# Reading a minibinder's interface with a TolC family protein

The binder covers a mostly helical surface of a TolC family protein from Phaeodactylibacter sp., where leucines, alanines and tyrosines lie among charged side chains. Its 65 residues form two helices joined by a loop. All structures and outcomes here are computed, with no binding measurements behind them.

Target: MRIPNHTIRMPKFTTAPLQIKEWFILFLCITTTSALSQKLPPLAELYTSIDSFYAAEIHANLLEFQEDKKGEWLKYVPNVGLTYTVAGDPRPSVSFSTGVLYQAKRDKQRNAARRRSIGEKGALQAMRARGQVAKLYATYLLKLEALEFRRELLAIDEQLFLMEVDRYERGEISPGDFLKAKRGWLLKQQEVRDMEMELEVLRQEILVGCFRGGR

Starting binder: DSPEQRAARRQHRKIKAALRPPIRELRSNLRQVRRLGSNSEQKREFLAAVEQHLREPQEFYRSLP

Predicted structure:
């Protein structure tokens, strides 16, 4: 029976070495993926992240409101103290604030209105954050289409440059003219790489913004 | 009119005023993306999400007194 082997037990330290290797592998995957260009998640998924952030913020504000309400019931506790007769003698007394029932109703209405206000302000903030993320997302889509078009042009430019290489090897163009063609080709490649980097920066800005509630 | 009711009406007017610029901006974003020549899945998903998002603020706006 394998049960007698239960004396083996405390493997906490095995997770630490694996965790370090897992972080290193994750870092390599993130770096490699960035170099290969990742697609931006659908906007609906980003909206879910934003809504979760603001739902948590609303909940925290409601908890803070409930802590601020603690002790308000003390307003309704009858006053107990001493009163003095005309002769100045102290005696115990109990008194009630006039309109305690009216005040309790108004306080209940006020607290309900404050709770509703917290929710309404939170909903407005979420809607603004969604709009800000949608604006960045629209910009990303516009730039992505421009990049796709520029990549098609770059493929044509590559074929034109290869023709210039062939002409140079046959002696049909001067070394100076070839270097001008090569410089032009390299600048066009750099332009595409610059556009790709710009899109990656924008993708990161959108993702970071969603973790901060679209701020 | 109670003081609480007057305060609520003031807040609702502020919320309605604050909703107009985001709604206008979302409509502008829709027009820009609709004009894209490509018909990618990302474009369709963007349009669907923003159109749904527009309905929610409009319904919220109408639900305020």

Each variant is made from, and compared with, the best design so far. Substituted residues always belong to the binder.

## 1. F46L

Phe46, on helix 2, sits against target Leu43, Ala134, Tyr137, Ala138 and Leu141. Is F46L predicted to bind better, worse or the same?

Result: Far worse. The model cannot place the variant reliably. Leucine is probably too small to fill this hydrophobic pocket.

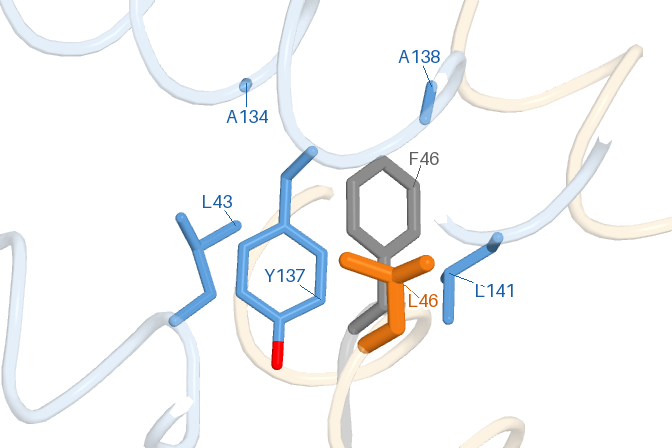
F46L laid onto the earlier pose near target Leu43, Tyr137 and Leu141, with the old side chain gray, the new orange and target residues blue. Only one of the repeated predictions is pictured each time, with dashes for its possible hydrogen bonds; the text counts only contacts that most of the models share.

## 2. N29L

Asn29, on helix 1, rests on target Lys135 and Ala138. In the model, does N29L tighten or loosen the complex?

Result: It loosens it. No dependable pose emerges, so contacts cannot explain why.

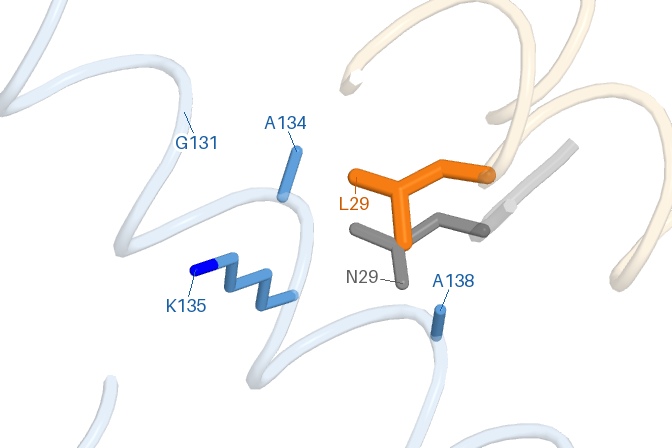
N29L beside target Lys135 and Ala138.

## 3. E25L/N29L

Glu25, on helix 1, forms a salt bridge with target Lys135, which Asn29 also touches. Should the binder bind better or worse after E25L/N29L?

Result: Worse, by prediction. Leu25 meets target Gly131, and Leu29 meets Ala134 and Lys135. Binder His53 gains a hydrogen bond to target Arg130, while Val33 leaves target Leu141. The lost salt bridge may contribute.

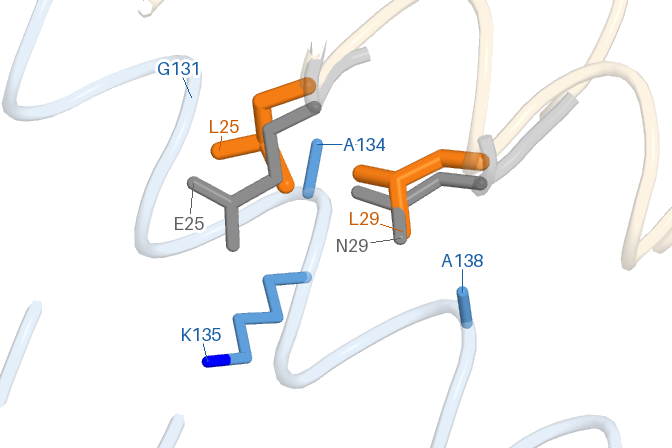
E25L/N29L near target Gly131, Ala134 and Lys135.

## 4. E45H/V50E

On helix 2, Glu45 leans on target Pro42, and Val50 grazes Leu43, Tyr47 and Ala134. Is E45H/V50E expected to bind worse?

Result: Yes, far worse, with no trustworthy pose. A charge beside hydrophobic residues could be costly, but neither substitution is tested alone.

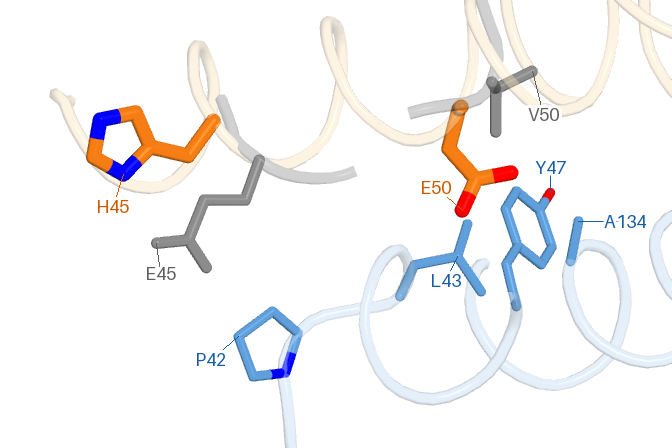
E45H/V50E laid onto the earlier pose, near target Pro42, Leu43 and Tyr47.

## 5. E25L

Here only Glu25, the charged partner of target Lys135, changes. Does E25L improve predicted recognition?

Result: No, recognition worsens, and the binder's placement is uncertain. Leucine cannot pair with lysine's charge, a likely reason.

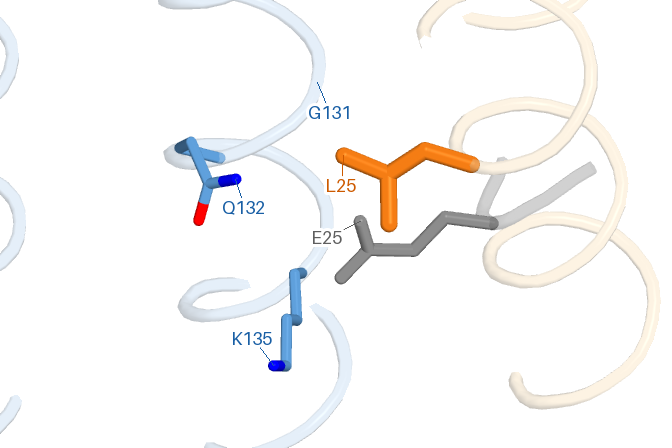
E25L near target Gly131, Gln132 and Lys135.

## 6. F46M/F60I

Phe46 fills the pocket by target Tyr137, and Phe60, late in helix 2, lies against target Glu120. Is F46M/F60I predicted to be better, worse or the same?

Result: Far worse, without a reliable pose. Two aromatic rings go at once, so this variant cannot apportion the loss.

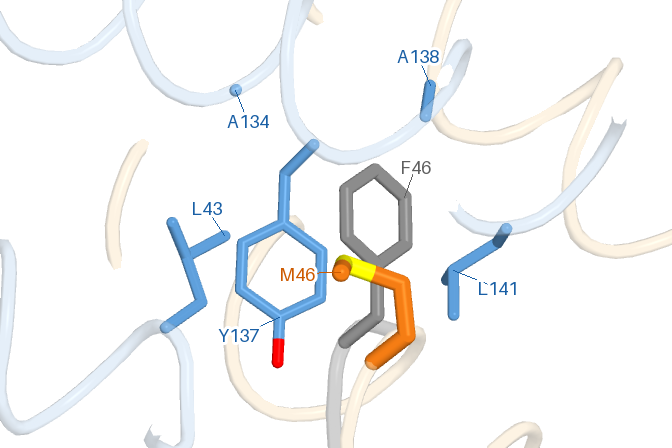
F46M from F46M/F60I, laid onto the earlier pose near target Leu43, Tyr137 and Leu141.

## 7. L36D

Leu36, in the loop, nestles against target Leu141, Leu142 and Glu145. Does L36D tighten or loosen the modelled complex?

Result: It loosens it greatly, leaving the pose unresolved. Aspartate likely suits neither the two leucines nor the negative Glu145.

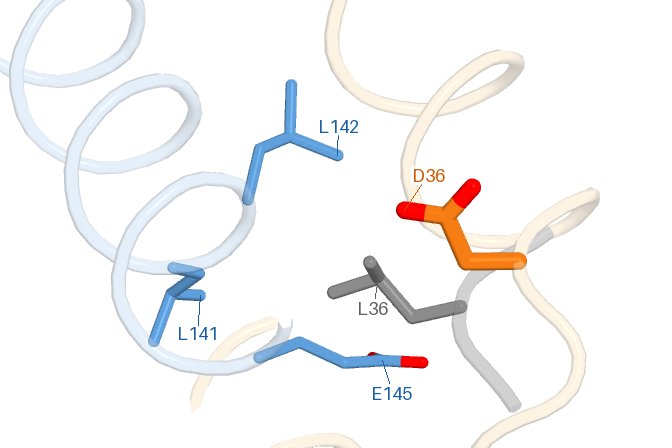
L36D laid onto the earlier pose, beside target Leu141, Leu142 and Glu145.

## 8. I23M/N29L

Ile23, on helix 1, has no lasting target contact; Asn29 touches target Lys135 and Ala138. Would predicted binding be better or worse after I23M/N29L?

Result: Worse. Met23 also stays clear of the target, and Leu29 keeps asparagine's partners. Binder Val33 again loses target Leu141, perhaps reflecting disturbed packing nearby.

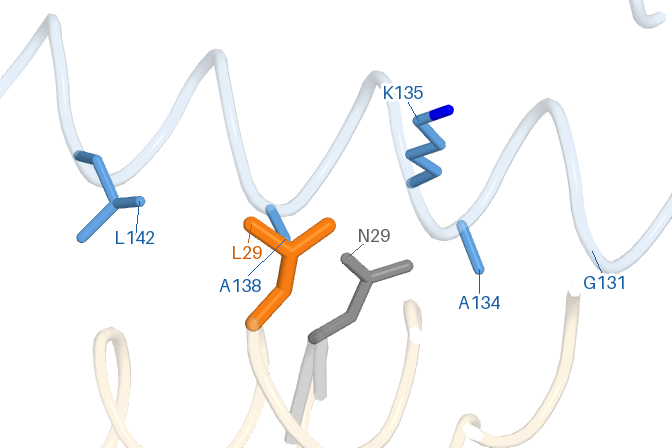
N29L from I23M/N29L, near target Lys135 and Ala138.

## 9. A7E/H53L

Ala7, on helix 1, makes no regular target contact. His53, on helix 2, hydrogen-bonds to target Tyr47 and presses against it and Arg130. Is A7E/H53L expected to bind worse?

Result: Yes, far worse, and no convincing pose is found. Losing histidine's hydrogen bond is a plausible cause, though A7E cannot be excluded.

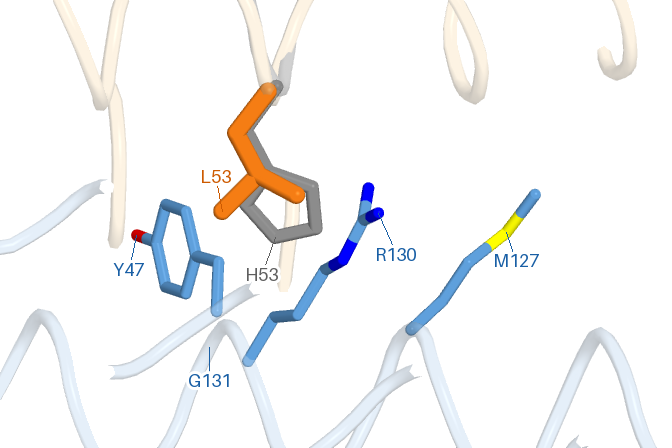
H53L from A7E/H53L, near target Tyr47 and Arg130.

## 10. A49G

Ala49, on helix 2, fits against target Leu43 and Ala44. Does A49G improve recognition in the model?

Result: No, recognition worsens sharply, and the pose is in doubt. Glycine removes the contacting methyl group and may also destabilize the helix.

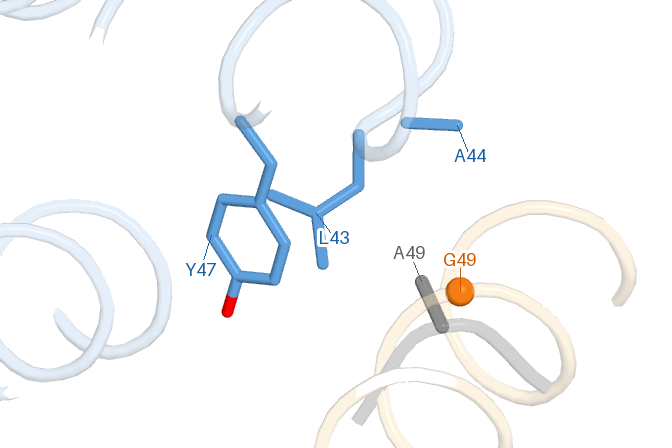
A49G beside target Leu43, Ala44 and Tyr47.

## 11. I15V

Ile15, on helix 1, rests against target Glu120. Is I15V predicted to bind better, worse or the same?

Result: About the same. The shorter valine loses steady contact, suggesting that isoleucine contributes little. The starting design remains the best so far.

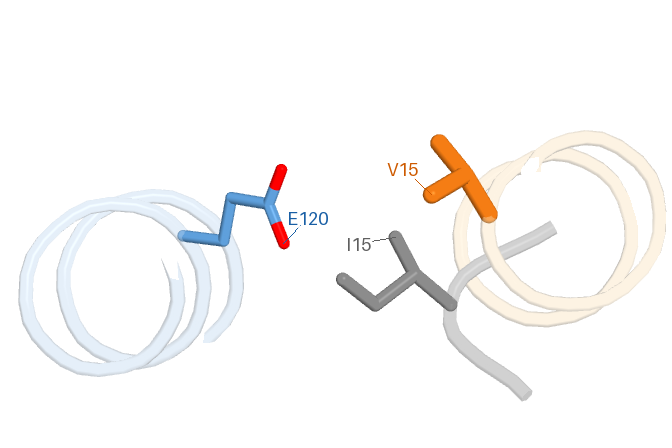
I15V near target Glu120.

## 12. I15H/A18Q

Ile15 touches target Glu120, and Ala18, one turn along, touches target Leu124. In the model, does I15H/A18Q tighten or loosen the complex?

Result: It tightens it. Both residues keep those partners, while His15 adds a hydrogen bond to Glu120 and Gln18 one to target Arg128. Polar side chains seem to suit this charged stretch, though their separate shares are unknown. Both are carried forward.

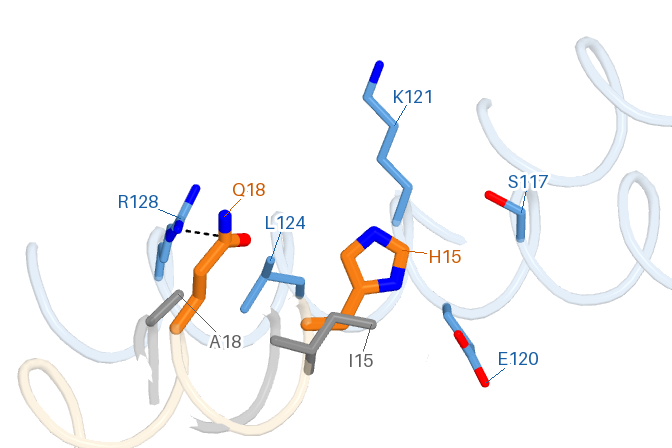
I15H/A18Q near target Glu120, Leu124 and Arg128.

## 13. Q18A/E25L

Gln18 contacts target Leu124 and Arg128, while Glu25 lies along target Lys135 and pairs with its charge. Should the binder bind better or worse after Q18A/E25L?

Result: Far worse, by prediction. Ala18 only brushes Leu124, and Leu25 meets target Gly131 and Lys135. Binder Pro22 reaches target Met127, but Ser38 loses its hydrogen bond to target Glu145. Removing polar links at both positions probably adds up.

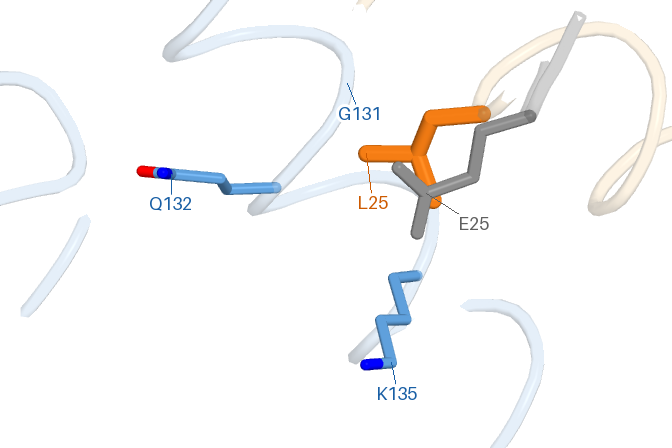
E25L from Q18A/E25L, near target Gly131 and Lys135.

## 14. Q5I/H15M

Gln5, early in helix 1, skims target Gln109, and His15 hydrogen-bonds to target Glu120. Is Q5I/H15M expected to bind worse?

Result: No, about equally. Ile5 makes no steady contact, and Met15 lies against target Glu120 and Lys121. Binder Leu19 loses target Met127, and His53 loses its packing against target Arg130. The hydrogen bond at position 15 appears dispensable. Neither substitution is kept.

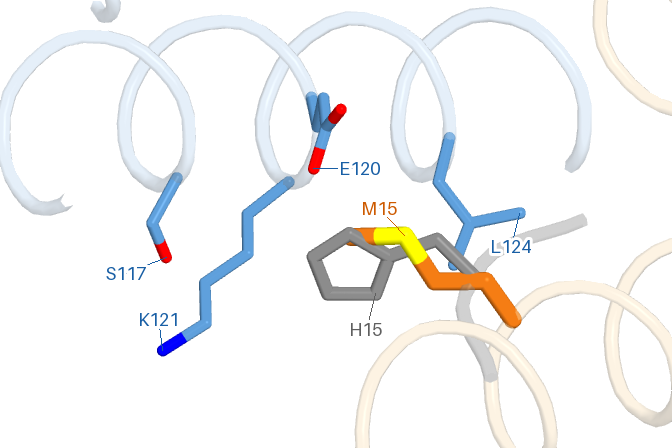
H15M from Q5I/H15M, near target Glu120 and Lys121.

## 15. P57V

Pro57, within helix 2, now makes only glancing contact with target Met127. Does P57V improve predicted recognition?

Result: Yes, greatly. Val57 settles against Met127, binder His53 hydrogen-bonds to that residue's backbone, and Phe60 gains target Ala123 and Leu124. Binder Leu19 and Asn29 lose target Met127 and Lys135, respectively. Proline lacks the backbone NH that helices use for hydrogen bonding, so replacing it may seat helix 2 better. P57V is carried forward.

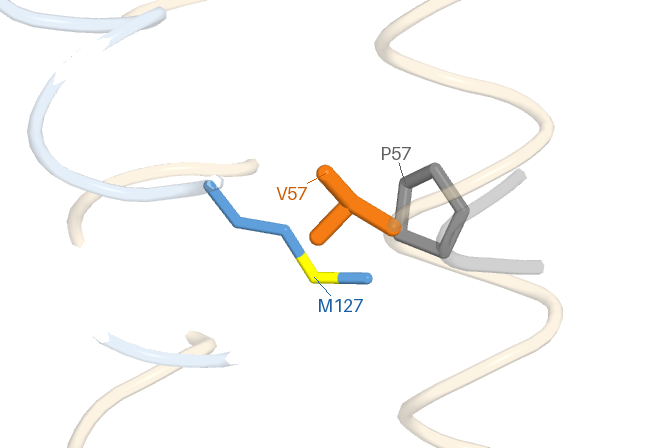
P57V beside target Met127.

## 16. E25L

With Val57 in place, Glu25 still forms its salt bridge to target Lys135. Is E25L now predicted to be better, worse or the same?

Result: Worse. Leu25 touches Lys135 without pairing charges, and binder Phe60 loses target Leu124. Packing alone apparently cannot replace the salt bridge.

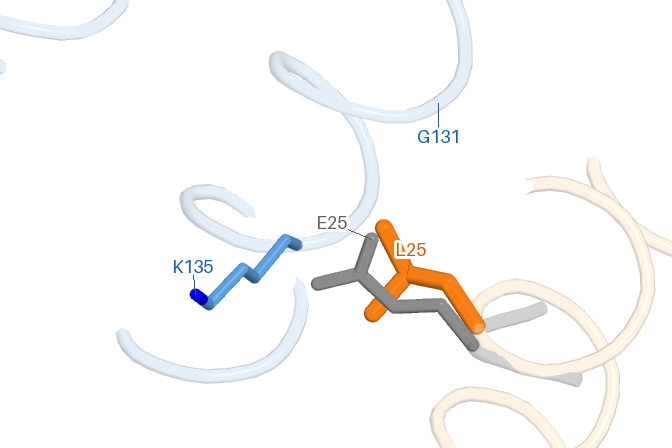
E25L near target Gly131 and Lys135.

## 17. N29L

In the best design so far, Asn29 rests on target Ala138. Does N29L tighten or loosen this modelled complex?

Result: Neither; it fares about the same and is not kept. Leu29 meets target Ala134 and Lys135, while binder Glu25, Val33 and Ser38 each lose a contact. The contacts do not explain why leucine is tolerated here but not earlier.

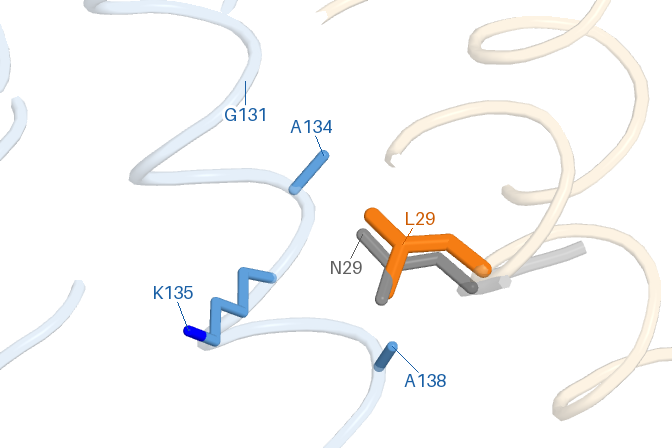
N29L near target Ala134, Lys135 and Ala138.

## 18. F46M

Phe46 still occupies the pocket lined by target Leu43, Ala134, Tyr137, Ala138 and Leu141. Would predicted binding be better or worse after F46M?

Result: Far worse. Met46 misses Ala134 but keeps the other partners. Binder Glu4 gains a salt bridge to target Arg110, while Glu25, Val33 and Ser38 each lose a contact. Like leucine, methionine probably cannot fill the space as a broad, rigid ring does.

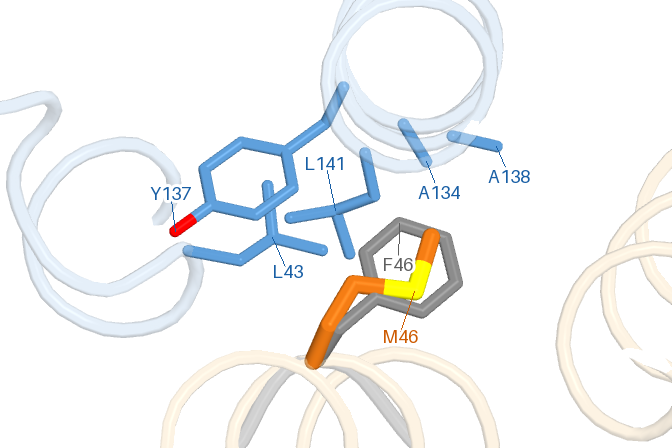
F46M among target Leu43, Ala134, Tyr137, Ala138 and Leu141.

## What this target wants from a binder

The best design overall carries I15H/A18Q/P57V and is predicted to bind far better than the start.

Final binder: DSPEQRAARRQHRKHKAQLRPPIRELRSNLRQVRRLGSNSEQKREFLAAVEQHLREVQEFYRSLP

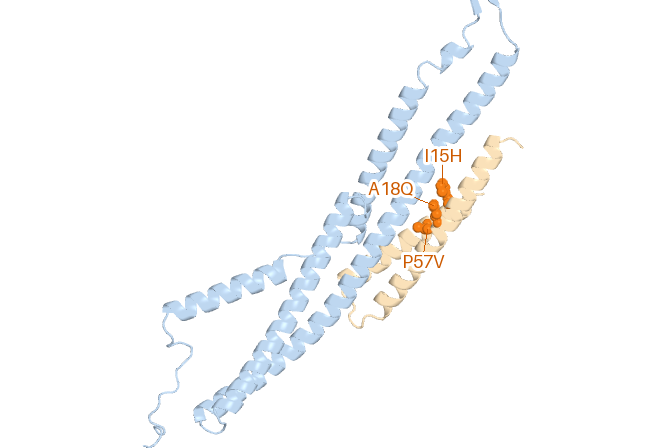
The final complex, with the target pale blue, the binder pale orange and side chains that differ from the start as orange spheres.

The predictions favor a hydrophobic center on the binder: aromatic Phe46 in the pocket, Ala49 against target Leu43, and Leu36 against target Leu141 and Leu142. They also favor valine over proline at position 57, where helix 2 crosses target Met127 and Phe60 packs nearby.

Around that center, they favor an acidic residue at position 25 for target Lys135. His53, hydrogen-bonded to target Tyr47, looks worth keeping, though it is never changed alone. His15 and Gln18 help as a pair, but in the final model both pack against target Leu124 without their earlier hydrogen bonds, and position 15 seems tolerant.

The predictions argue against leucine or methionine at 46, glycine at 49, aspartate at 36 and leucine at 25. Leucine at 29 is at best neutral, so extra hydrophobicity is no general route to tighter predicted binding.